# Nanobody substitutions against a SAF domain-containing protein

The target was a SAF domain-containing protein from Paenibacillus: MDKIMTVSLAFDHKEEGTILVGVNPELDSLSYPEIESKIGDRIILKHDDHETIHEVRSIQISNSMANKKNIGISVGKNITTKDIQVGSVVYSHK

The starting nanobody, numbered sequentially along its chain, was: EVQLVESGGGVVQPGGSLRLSCAASGFTLDIYFMYWYRQAAGIERELIASILISGSTDYVDSVKGRFTISRDNSENTMYLQMNSLRAEDTGLYYCAKGGRTHRVGGGWKYDYEYWGQGTLVTVSS

Co-folded model of the target and the binder:
Amino acid sequence: MDKIMTVSLAFDHKEEGTILVGVNPELDSLSYPEIESKIGDRIILKHDDHETIHEVRSIQISNSMANKKNIGISVGKNITTKDIQVGSVVYSHK
Amino acid sequence: EVQLVESGGGVVQPGGSLRLSCAASGFTLDIYFMYWYRQAAGIERELIASILISGSTDYVDSVKGRFTISRDNSENTMYLQMNSLRAEDTGLYYCAKGGRTHRVGGGWKYDYEYWGQGTLVTVSS
Repeated sequence: MDKIMTVSLAFDHKEEGTILVGVNPELDSLSYPEIESKIGDRIILKHDDHETIHEVRSIQISNSMANKKNIGISVGKNITTKDIQVGSVVYSHK
Repeated sequence: EVQLVESGGGVVQPGGSLRLSCAASGFTLDIYFMYWYRQAAGIERELIASILISGSTDYVDSVKGRFTISRDNSENTMYLQMNSLRAEDTGLYYCAKGGRTHRVGGGWKYDYEYWGQGTLVTVSS
């Protein structure tokens, strides 16, 4: 279970569903394909003692500016931003 | 087919302003990370501004406070407002769509990064 990112914001899009955006300094040196491979097909969203599993619908990784990459993960319409706390942590699901 | 068409470049004196437009077709720009790059002669293409899906923006230090990236989702168009232009801002300005990997059936498809052809900005006295 590898940490992917800490969620800095989430928003609902009418076509793409809920999109999680976050950063992870430990991944900033990896290539875009390496980060995408770490994310995989499913993610675990964890806040405090609560974990939920979500299917990944899309992945975007920003071009670096100031040596930082933003990671965007769409998880579809089964949840909304009401189910997401900023500061939640995303892990890969093996 | 994905297309990005930049416009609004031209010749301007130092201290002047220009507004660049980037008209997008073949995709909706509000679900992609979007960028402005510039390229001066003999130099590698430089990322200068970004706008994330959320609308959050970021800039390289050399343009911060002078340039503003924005978008109009109803027109599927991105803009770069350039103020207080300097001679070193001369170059070819490109808009770019970020890459995106999305689920299709049981597999993944990659929407590649795409750059427009650029619009020329010349800052000359």

All structures and binding outcomes described here were predicted by computation, and none was measured in an assay.

## CDR1 and neighbouring positions

The first mutant carried Tyr35Ser in CDR1. The tyrosine had rested against target Asn63 and hydrogen-bonded to its backbone. Computed binding went down, so the starting design remained the parent, the best design so far. Serine made no lasting contact, and binder Tyr37 also lost its bond to Asn63. The short side chain probably could not reach this target loop.

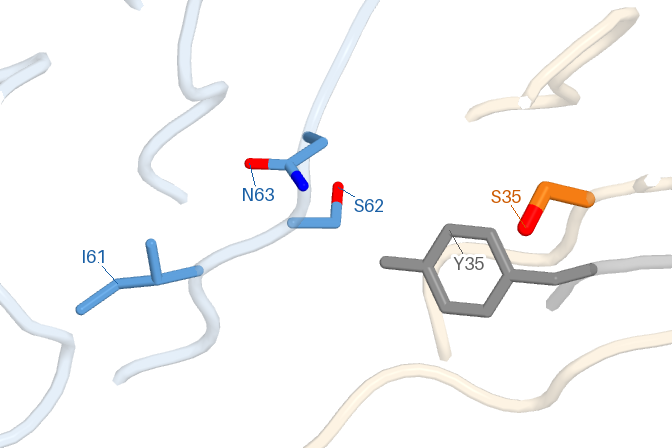
Tyr35Ser near target Ile61, Ser62 and Asn63, with the old side chain gray, the new one orange and target residues blue. The close-ups each come from a single predicted structure, whose polar contacts are dashed; only those that persist from model to model count as bonds in the text.

Phe33Met in CDR1 was paired with Gly99Thr in CDR3. Phe33 had lain against target Gln60, Ile61, Ser62 and Asn70, while Gly99 only grazed Gln60. Computed binding fell sharply. No reliable bound arrangement emerged, so neither substitution could be singled out.

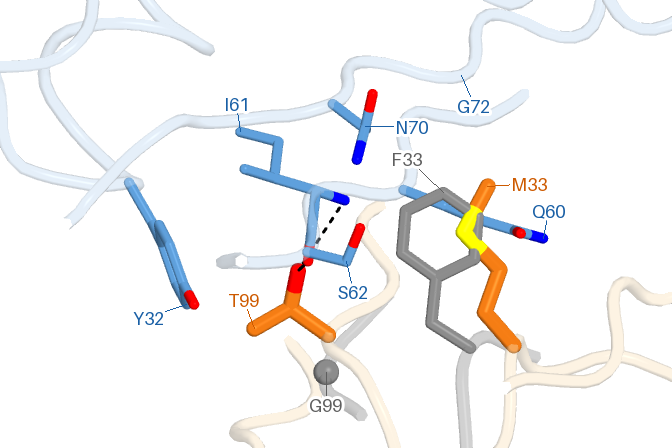
Phe33Met and Gly99Thr with target Tyr32, Gln60, Ile61, Ser62 and Asn70.

Tyr35Ile and Ser54Asn came together, replacing the tyrosine on target Asn63 and a CDR2 serine that touched target Leu9 and Phe11. Predicted binding dropped. Ile35 only brushed target Ser62, Asn54 kept Phe11 alone, and CDR1 lost contact with target His13 and Glu16. Losing the tyrosine may again have mattered, though either change could have contributed.

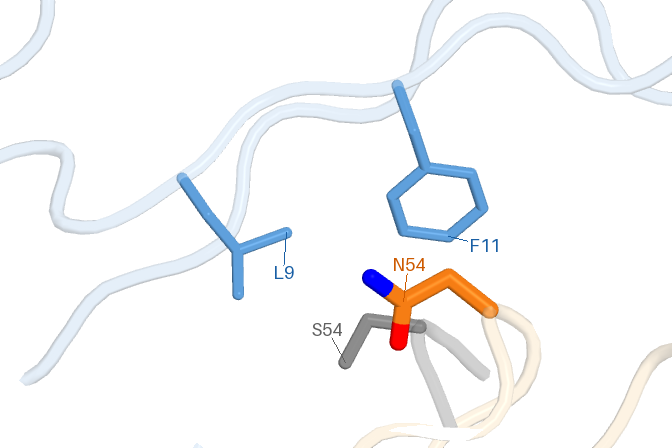
Ser54Asn beside target Leu9 and Phe11.

Ser54Asp changed only the serine lying on target Leu9 and Phe11. Computed binding went down. Aspartate kept both contacts, which suggested that the cost lay in holding a charge against nonpolar side chains, partly away from water.

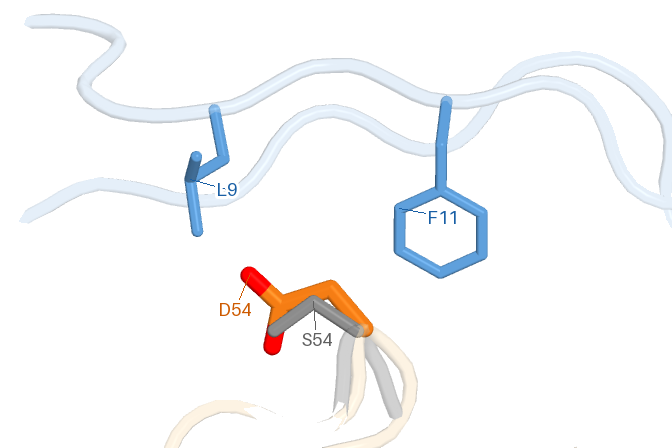
Ser54Asp beside target Leu9 and Phe11.

Asp30His replaced a CDR1 residue that hydrogen-bonded to target His13. Computed binding was essentially unchanged, and the parent was kept. His30 found no stable partner, while binder Ile31 gained contact with target Ile19 and some contacts elsewhere lapsed. The original bond apparently contributed little.

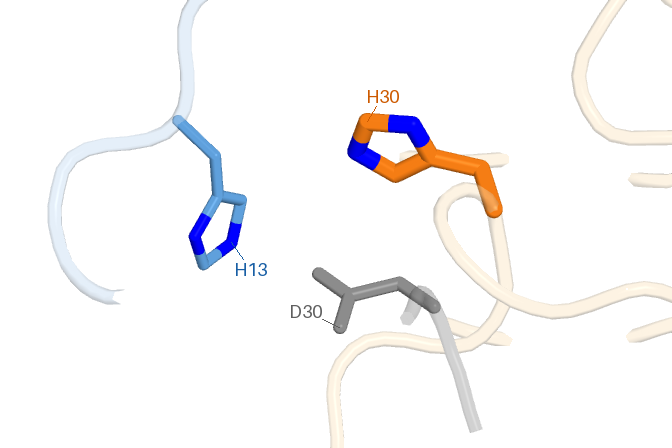
Asp30His near target His13.

## CDR3 along the target strand and its acidic neighbours

The next mutant combined Gly99Ala and Arg100Tyr. Gly99 had scarcely reached target Gln60, whereas Arg100 formed a salt bridge with target Glu16 and leaned on Ser58 and Gln60. The pair lowered computed binding. Ala99 gained packing and a backbone hydrogen bond with target Tyr32, but Tyr100 retained only Gln60. The lost charge pair plausibly outweighed the gain, although the substitutions were not tested apart.

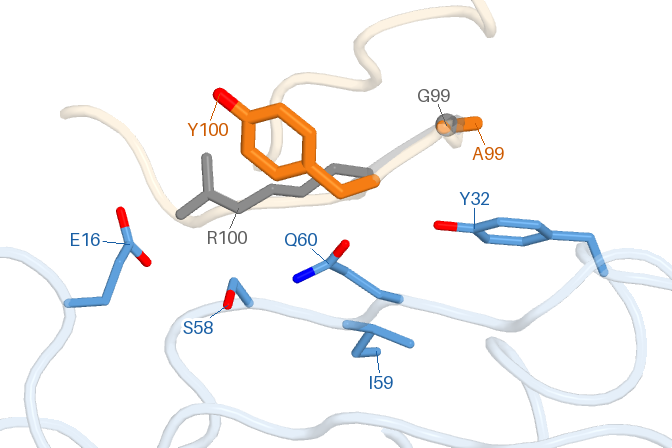
Arg100Tyr and Gly99Ala with target Glu16, Tyr32, Ser58 and Gln60.

His102Phe and Trp108Tyr each exchanged one aromatic side chain for another. His102 had touched target Ser58, and Trp108 had packed against target Asp41 and Val56, hydrogen-bonding to the aspartate. Computed binding declined. Phe102 still met Ser58, but Tyr108 had no persistent contact. That pointed to the missing indole ring without clearing His102Phe.

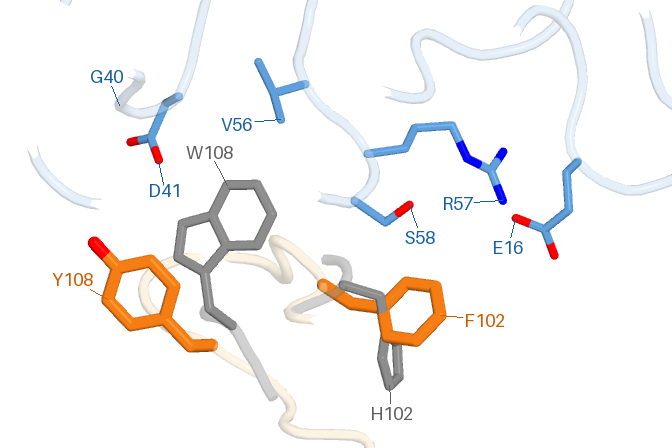
Trp108Tyr and His102Phe with target Asp41, Val56, Arg57 and Ser58.

Arg103Tyr replaced an arginine that made a salt bridge with target Asp41 and a backbone-to-backbone hydrogen bond with target Arg57. Predicted binding went down. The backbone bond survived, but the salt bridge and side-chain packing vanished, as did the bond from binder Trp108 to Asp41. This acidic site seemed to favor a positive partner.

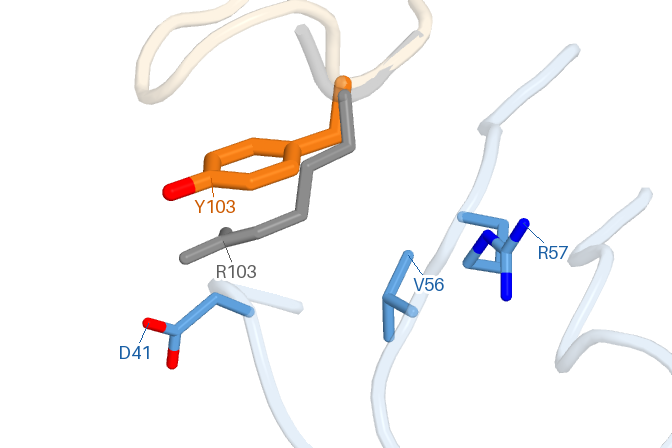
Arg103Tyr with target Asp41, Val56 and Arg57.

Tyr32Phe, in the binder's CDR1, accompanied Thr101Val. The tyrosine had only skimmed target Gln60, while Thr101 hydrogen-bonded to target Glu36 and paired with the backbone of Ile59. Computed binding held about level, and the parent stayed. Phe32 remained marginal, and Val101 kept the backbone bond while packing against Glu36 and Ile59. Valine's similar size and branching may have made up for the missing hydroxyl.

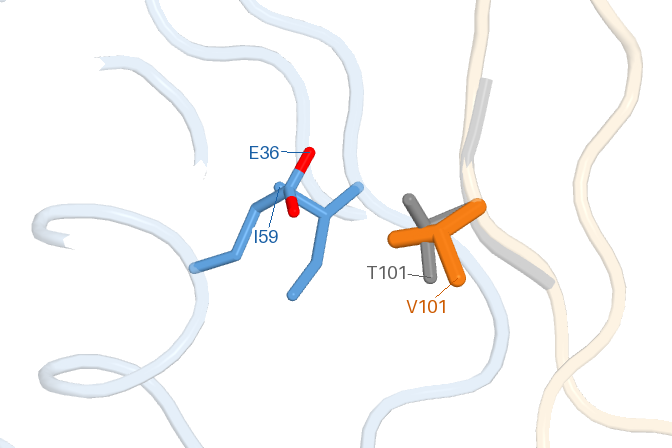
Thr101Val with target Glu36 and Ile59.

## The CDR2 edge of the interface

Ser56Leu in CDR2 was combined with Lys109Arg in CDR3. The serine had made glancing contact with target Leu9, and the lysine had no regular partner. Computed binding went up, and this mutant became the parent. Leu56 settled against Leu9, while Arg109 stayed unengaged. CDR3 also gained packing, including binder Tyr110 against target Tyr32. A better hydrophobic match at Leu9 was a reasonable explanation, but neither substitution was isolated.

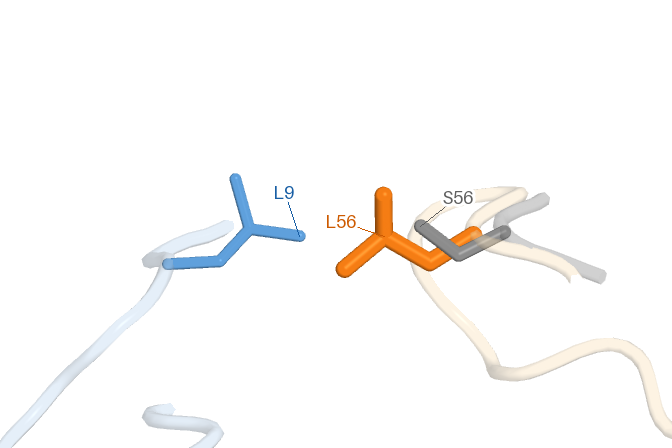
Ser56Leu beside target Leu9.

Gly55Arg altered the adjacent CDR2 glycine, which had no sustained contact with the target. Computed binding rose, and the substitution was carried forward. Arginine made no lasting contact either, while binder Phe33 lost its packing against target Asn70, as did binder Ser54 against Leu9. The contacts did not explain the gain.

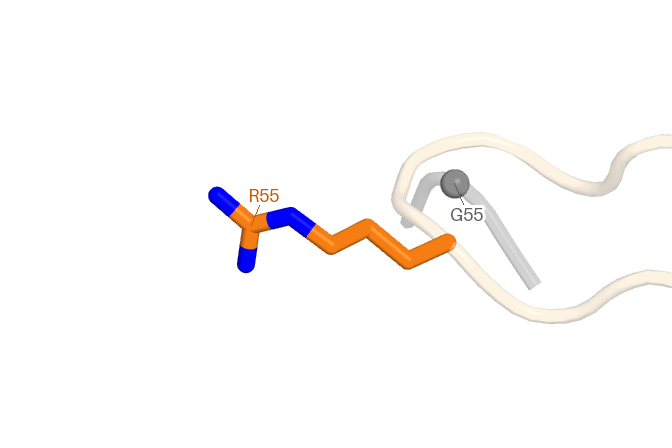
Gly55Arg, with no target residue close enough to be drawn.

## The base of CDR3 and the adjoining CDR1

Gly99Pro replaced a glycine whose backbone, in the current parent, hydrogen-bonded to target Tyr32. Predicted binding went up, making this mutant the new parent. Proline packed against Tyr32, and the backbone of binder Thr101 now bonded to that tyrosine, although binder Leu56 left target Leu9. The proline ring may have supplied nonpolar surface while stiffening the loop in a suitable shape.

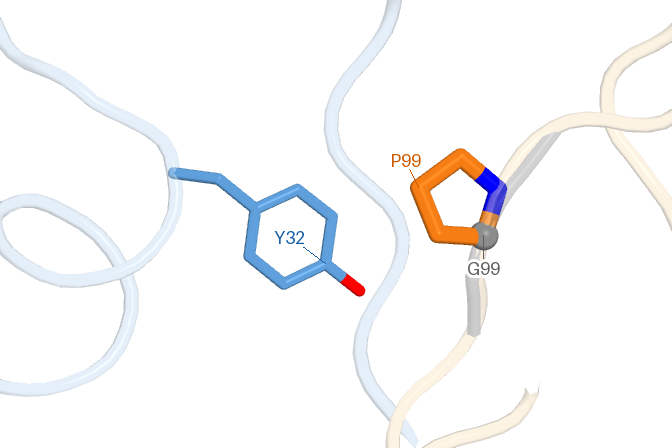
Gly99Pro beside target Tyr32.

Gly98Pro made the same exchange one residue earlier, at a glycine with no stable target contact. Computed binding went down steeply. Pro98 hardly reached target Gln60, binder Tyr35 and Leu47 stopped packing against target Asn63, and binder Tyr37 lost its bond to it. Glycine here probably allowed a backbone shape or a close fit that proline could not match.

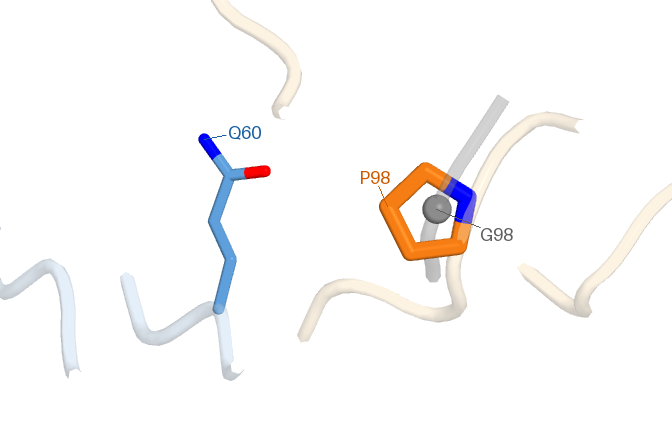
Gly98Pro near target Gln60.

Phe33Thr removed the CDR1 ring that covered target Gln60, Ile61 and Ser62, at a position whose backbone also bonded to Gln60. The fall in computed binding was large. Threonine touched and hydrogen-bonded to Ser62 alone, and binder Tyr35 and Tyr37 lost their hold on target Asn63, despite new contacts elsewhere. The ring likely helped to seat this whole stretch of the target, consistent with the earlier mutant containing Phe33Met.

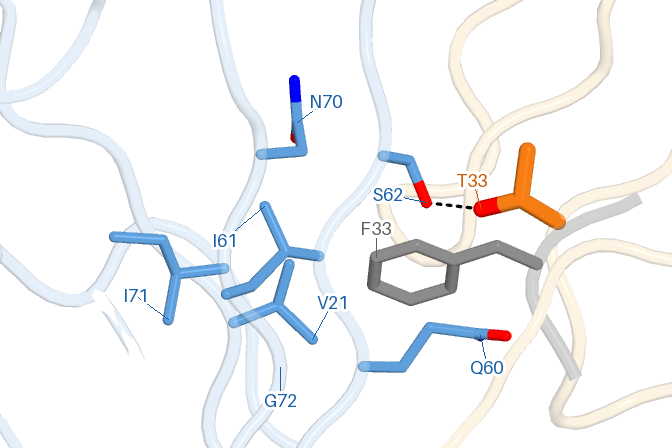
Phe33Thr with target Gln60, Ile61, Ser62 and Asn70.

## CDR3 at the target's helical residues

Thr101Phe and His102Tyr were introduced together. In the parent, Thr101 hydrogen-bonded to target Tyr32, Glu36 and the Ile59 backbone, while His102 rested on target Ser58. Computed binding decreased. Tyr102 still touched Ser58, and Phe101 packed against Glu36 and Ile59, but of its hydrogen bonds only the one to Ile59 remained. Binder Tyr110 also parted from target Tyr32, suggesting a poorer fit at the helical surface.

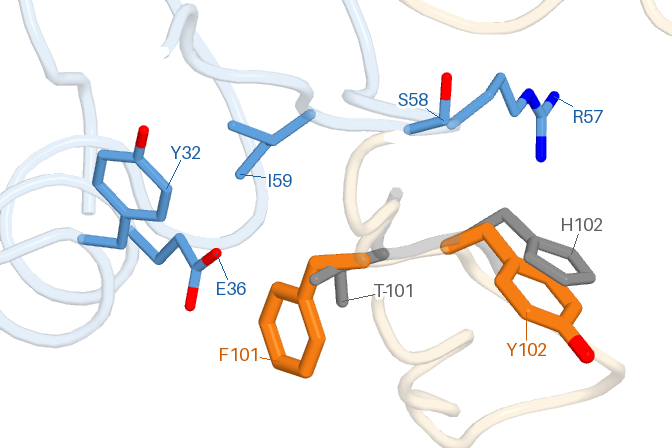
Thr101Phe and His102Tyr with target Tyr32, Glu36, Ser58 and Ile59.

Thr101Phe was then made alone, at the same threonine linking target Tyr32, Glu36 and Ile59. Computed binding again went down, so this substitution was enough to cause a loss. The bonds to Tyr32 and Glu36 disappeared, along with the packing of binder Tyr110. Since valine had been tolerated in an earlier parent, the likely cause was the ring's bulk or the loss of the newer Tyr32 contacts, more than the Glu36 bond.

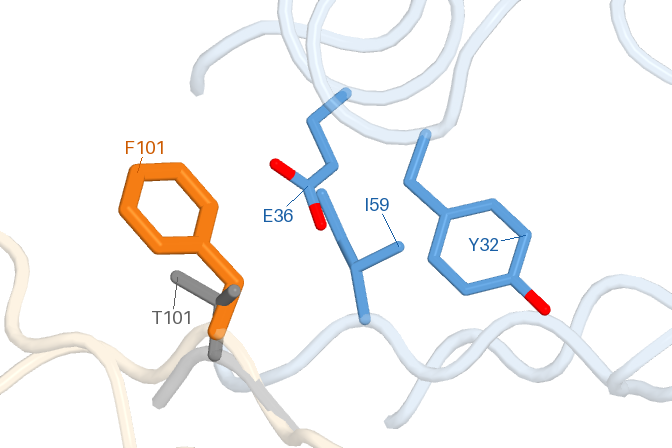
Thr101Phe with target Tyr32, Glu36 and Ile59.

Tyr110Glu replaced the CDR3 ring lying against target Tyr32. Predicted binding fell. Glutamate gave up that packing and sat near target Glu36, and binder Thr101 lost its bonds to Tyr32. Repulsion between like charges probably added to the cost of removing the aromatic contact.

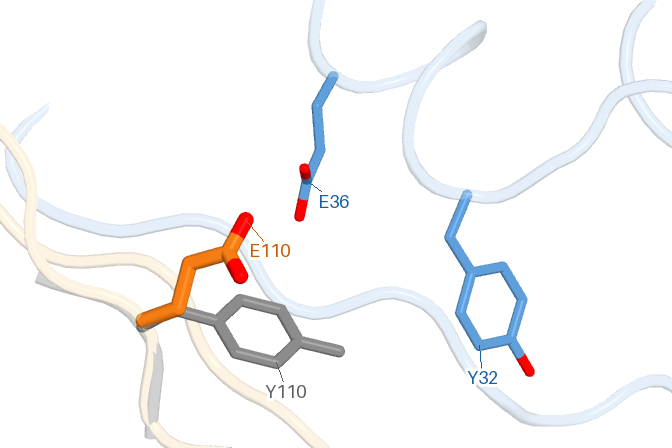
Tyr110Glu with target Tyr32 and Glu36.

## The interface as a whole

The best design carried Gly55Arg, Ser56Leu, Gly99Pro and Lys109Arg. Its computed binding was far above that of the start, and its interface was modelled with confidence.

Its sequence was: EVQLVESGGGVVQPGGSLRLSCAASGFTLDIYFMYWYRQAAGIERELIASILISRLTDYVDSVKGRFTISRDNSENTMYLQMNSLRAEDTGLYYCAKGPRTHRVGGGWRYDYEYWGQGTLVTVSS

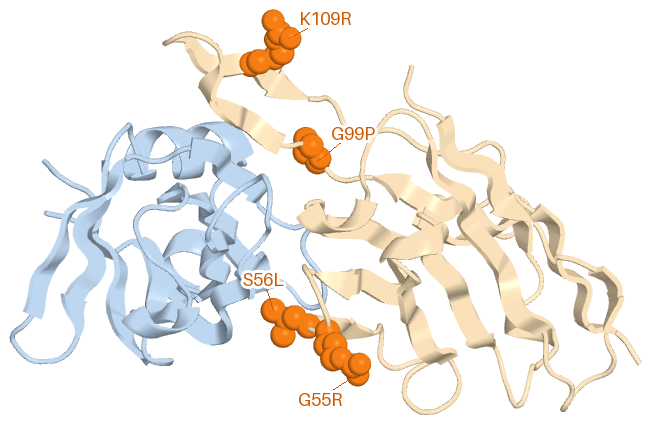
The final complex, with the target pale blue, the binder pale orange and side chains that differ from the start as orange spheres.

The predictions favored a binder that held the target's Gln60 to Asn63 stretch with aromatic side chains at Phe33 and Tyr35, supported by framework Tyr37 and Leu47. In CDR3, they favored backbone pairing with target Arg57 and Ile59 and a positive Arg103 facing target Asp41. Arg100 opposite target Glu16 and the large Trp108 ring also appeared useful, though both were changed only in double mutants. Around target Tyr32, the preferred binder residues were proline at 99, a small branched side chain at 101 and tyrosine at 110. CDR2 accommodated Arg55 and Leu56, although neither kept a steady contact in the final model.

The predictions disfavored shrinking the aromatic residues at binder positions 33 and 35, placing proline at 98 or a bulky ring at 101, and adding negative charge at 54, beside the target's nonpolar patch, or at 110, near its Glu36.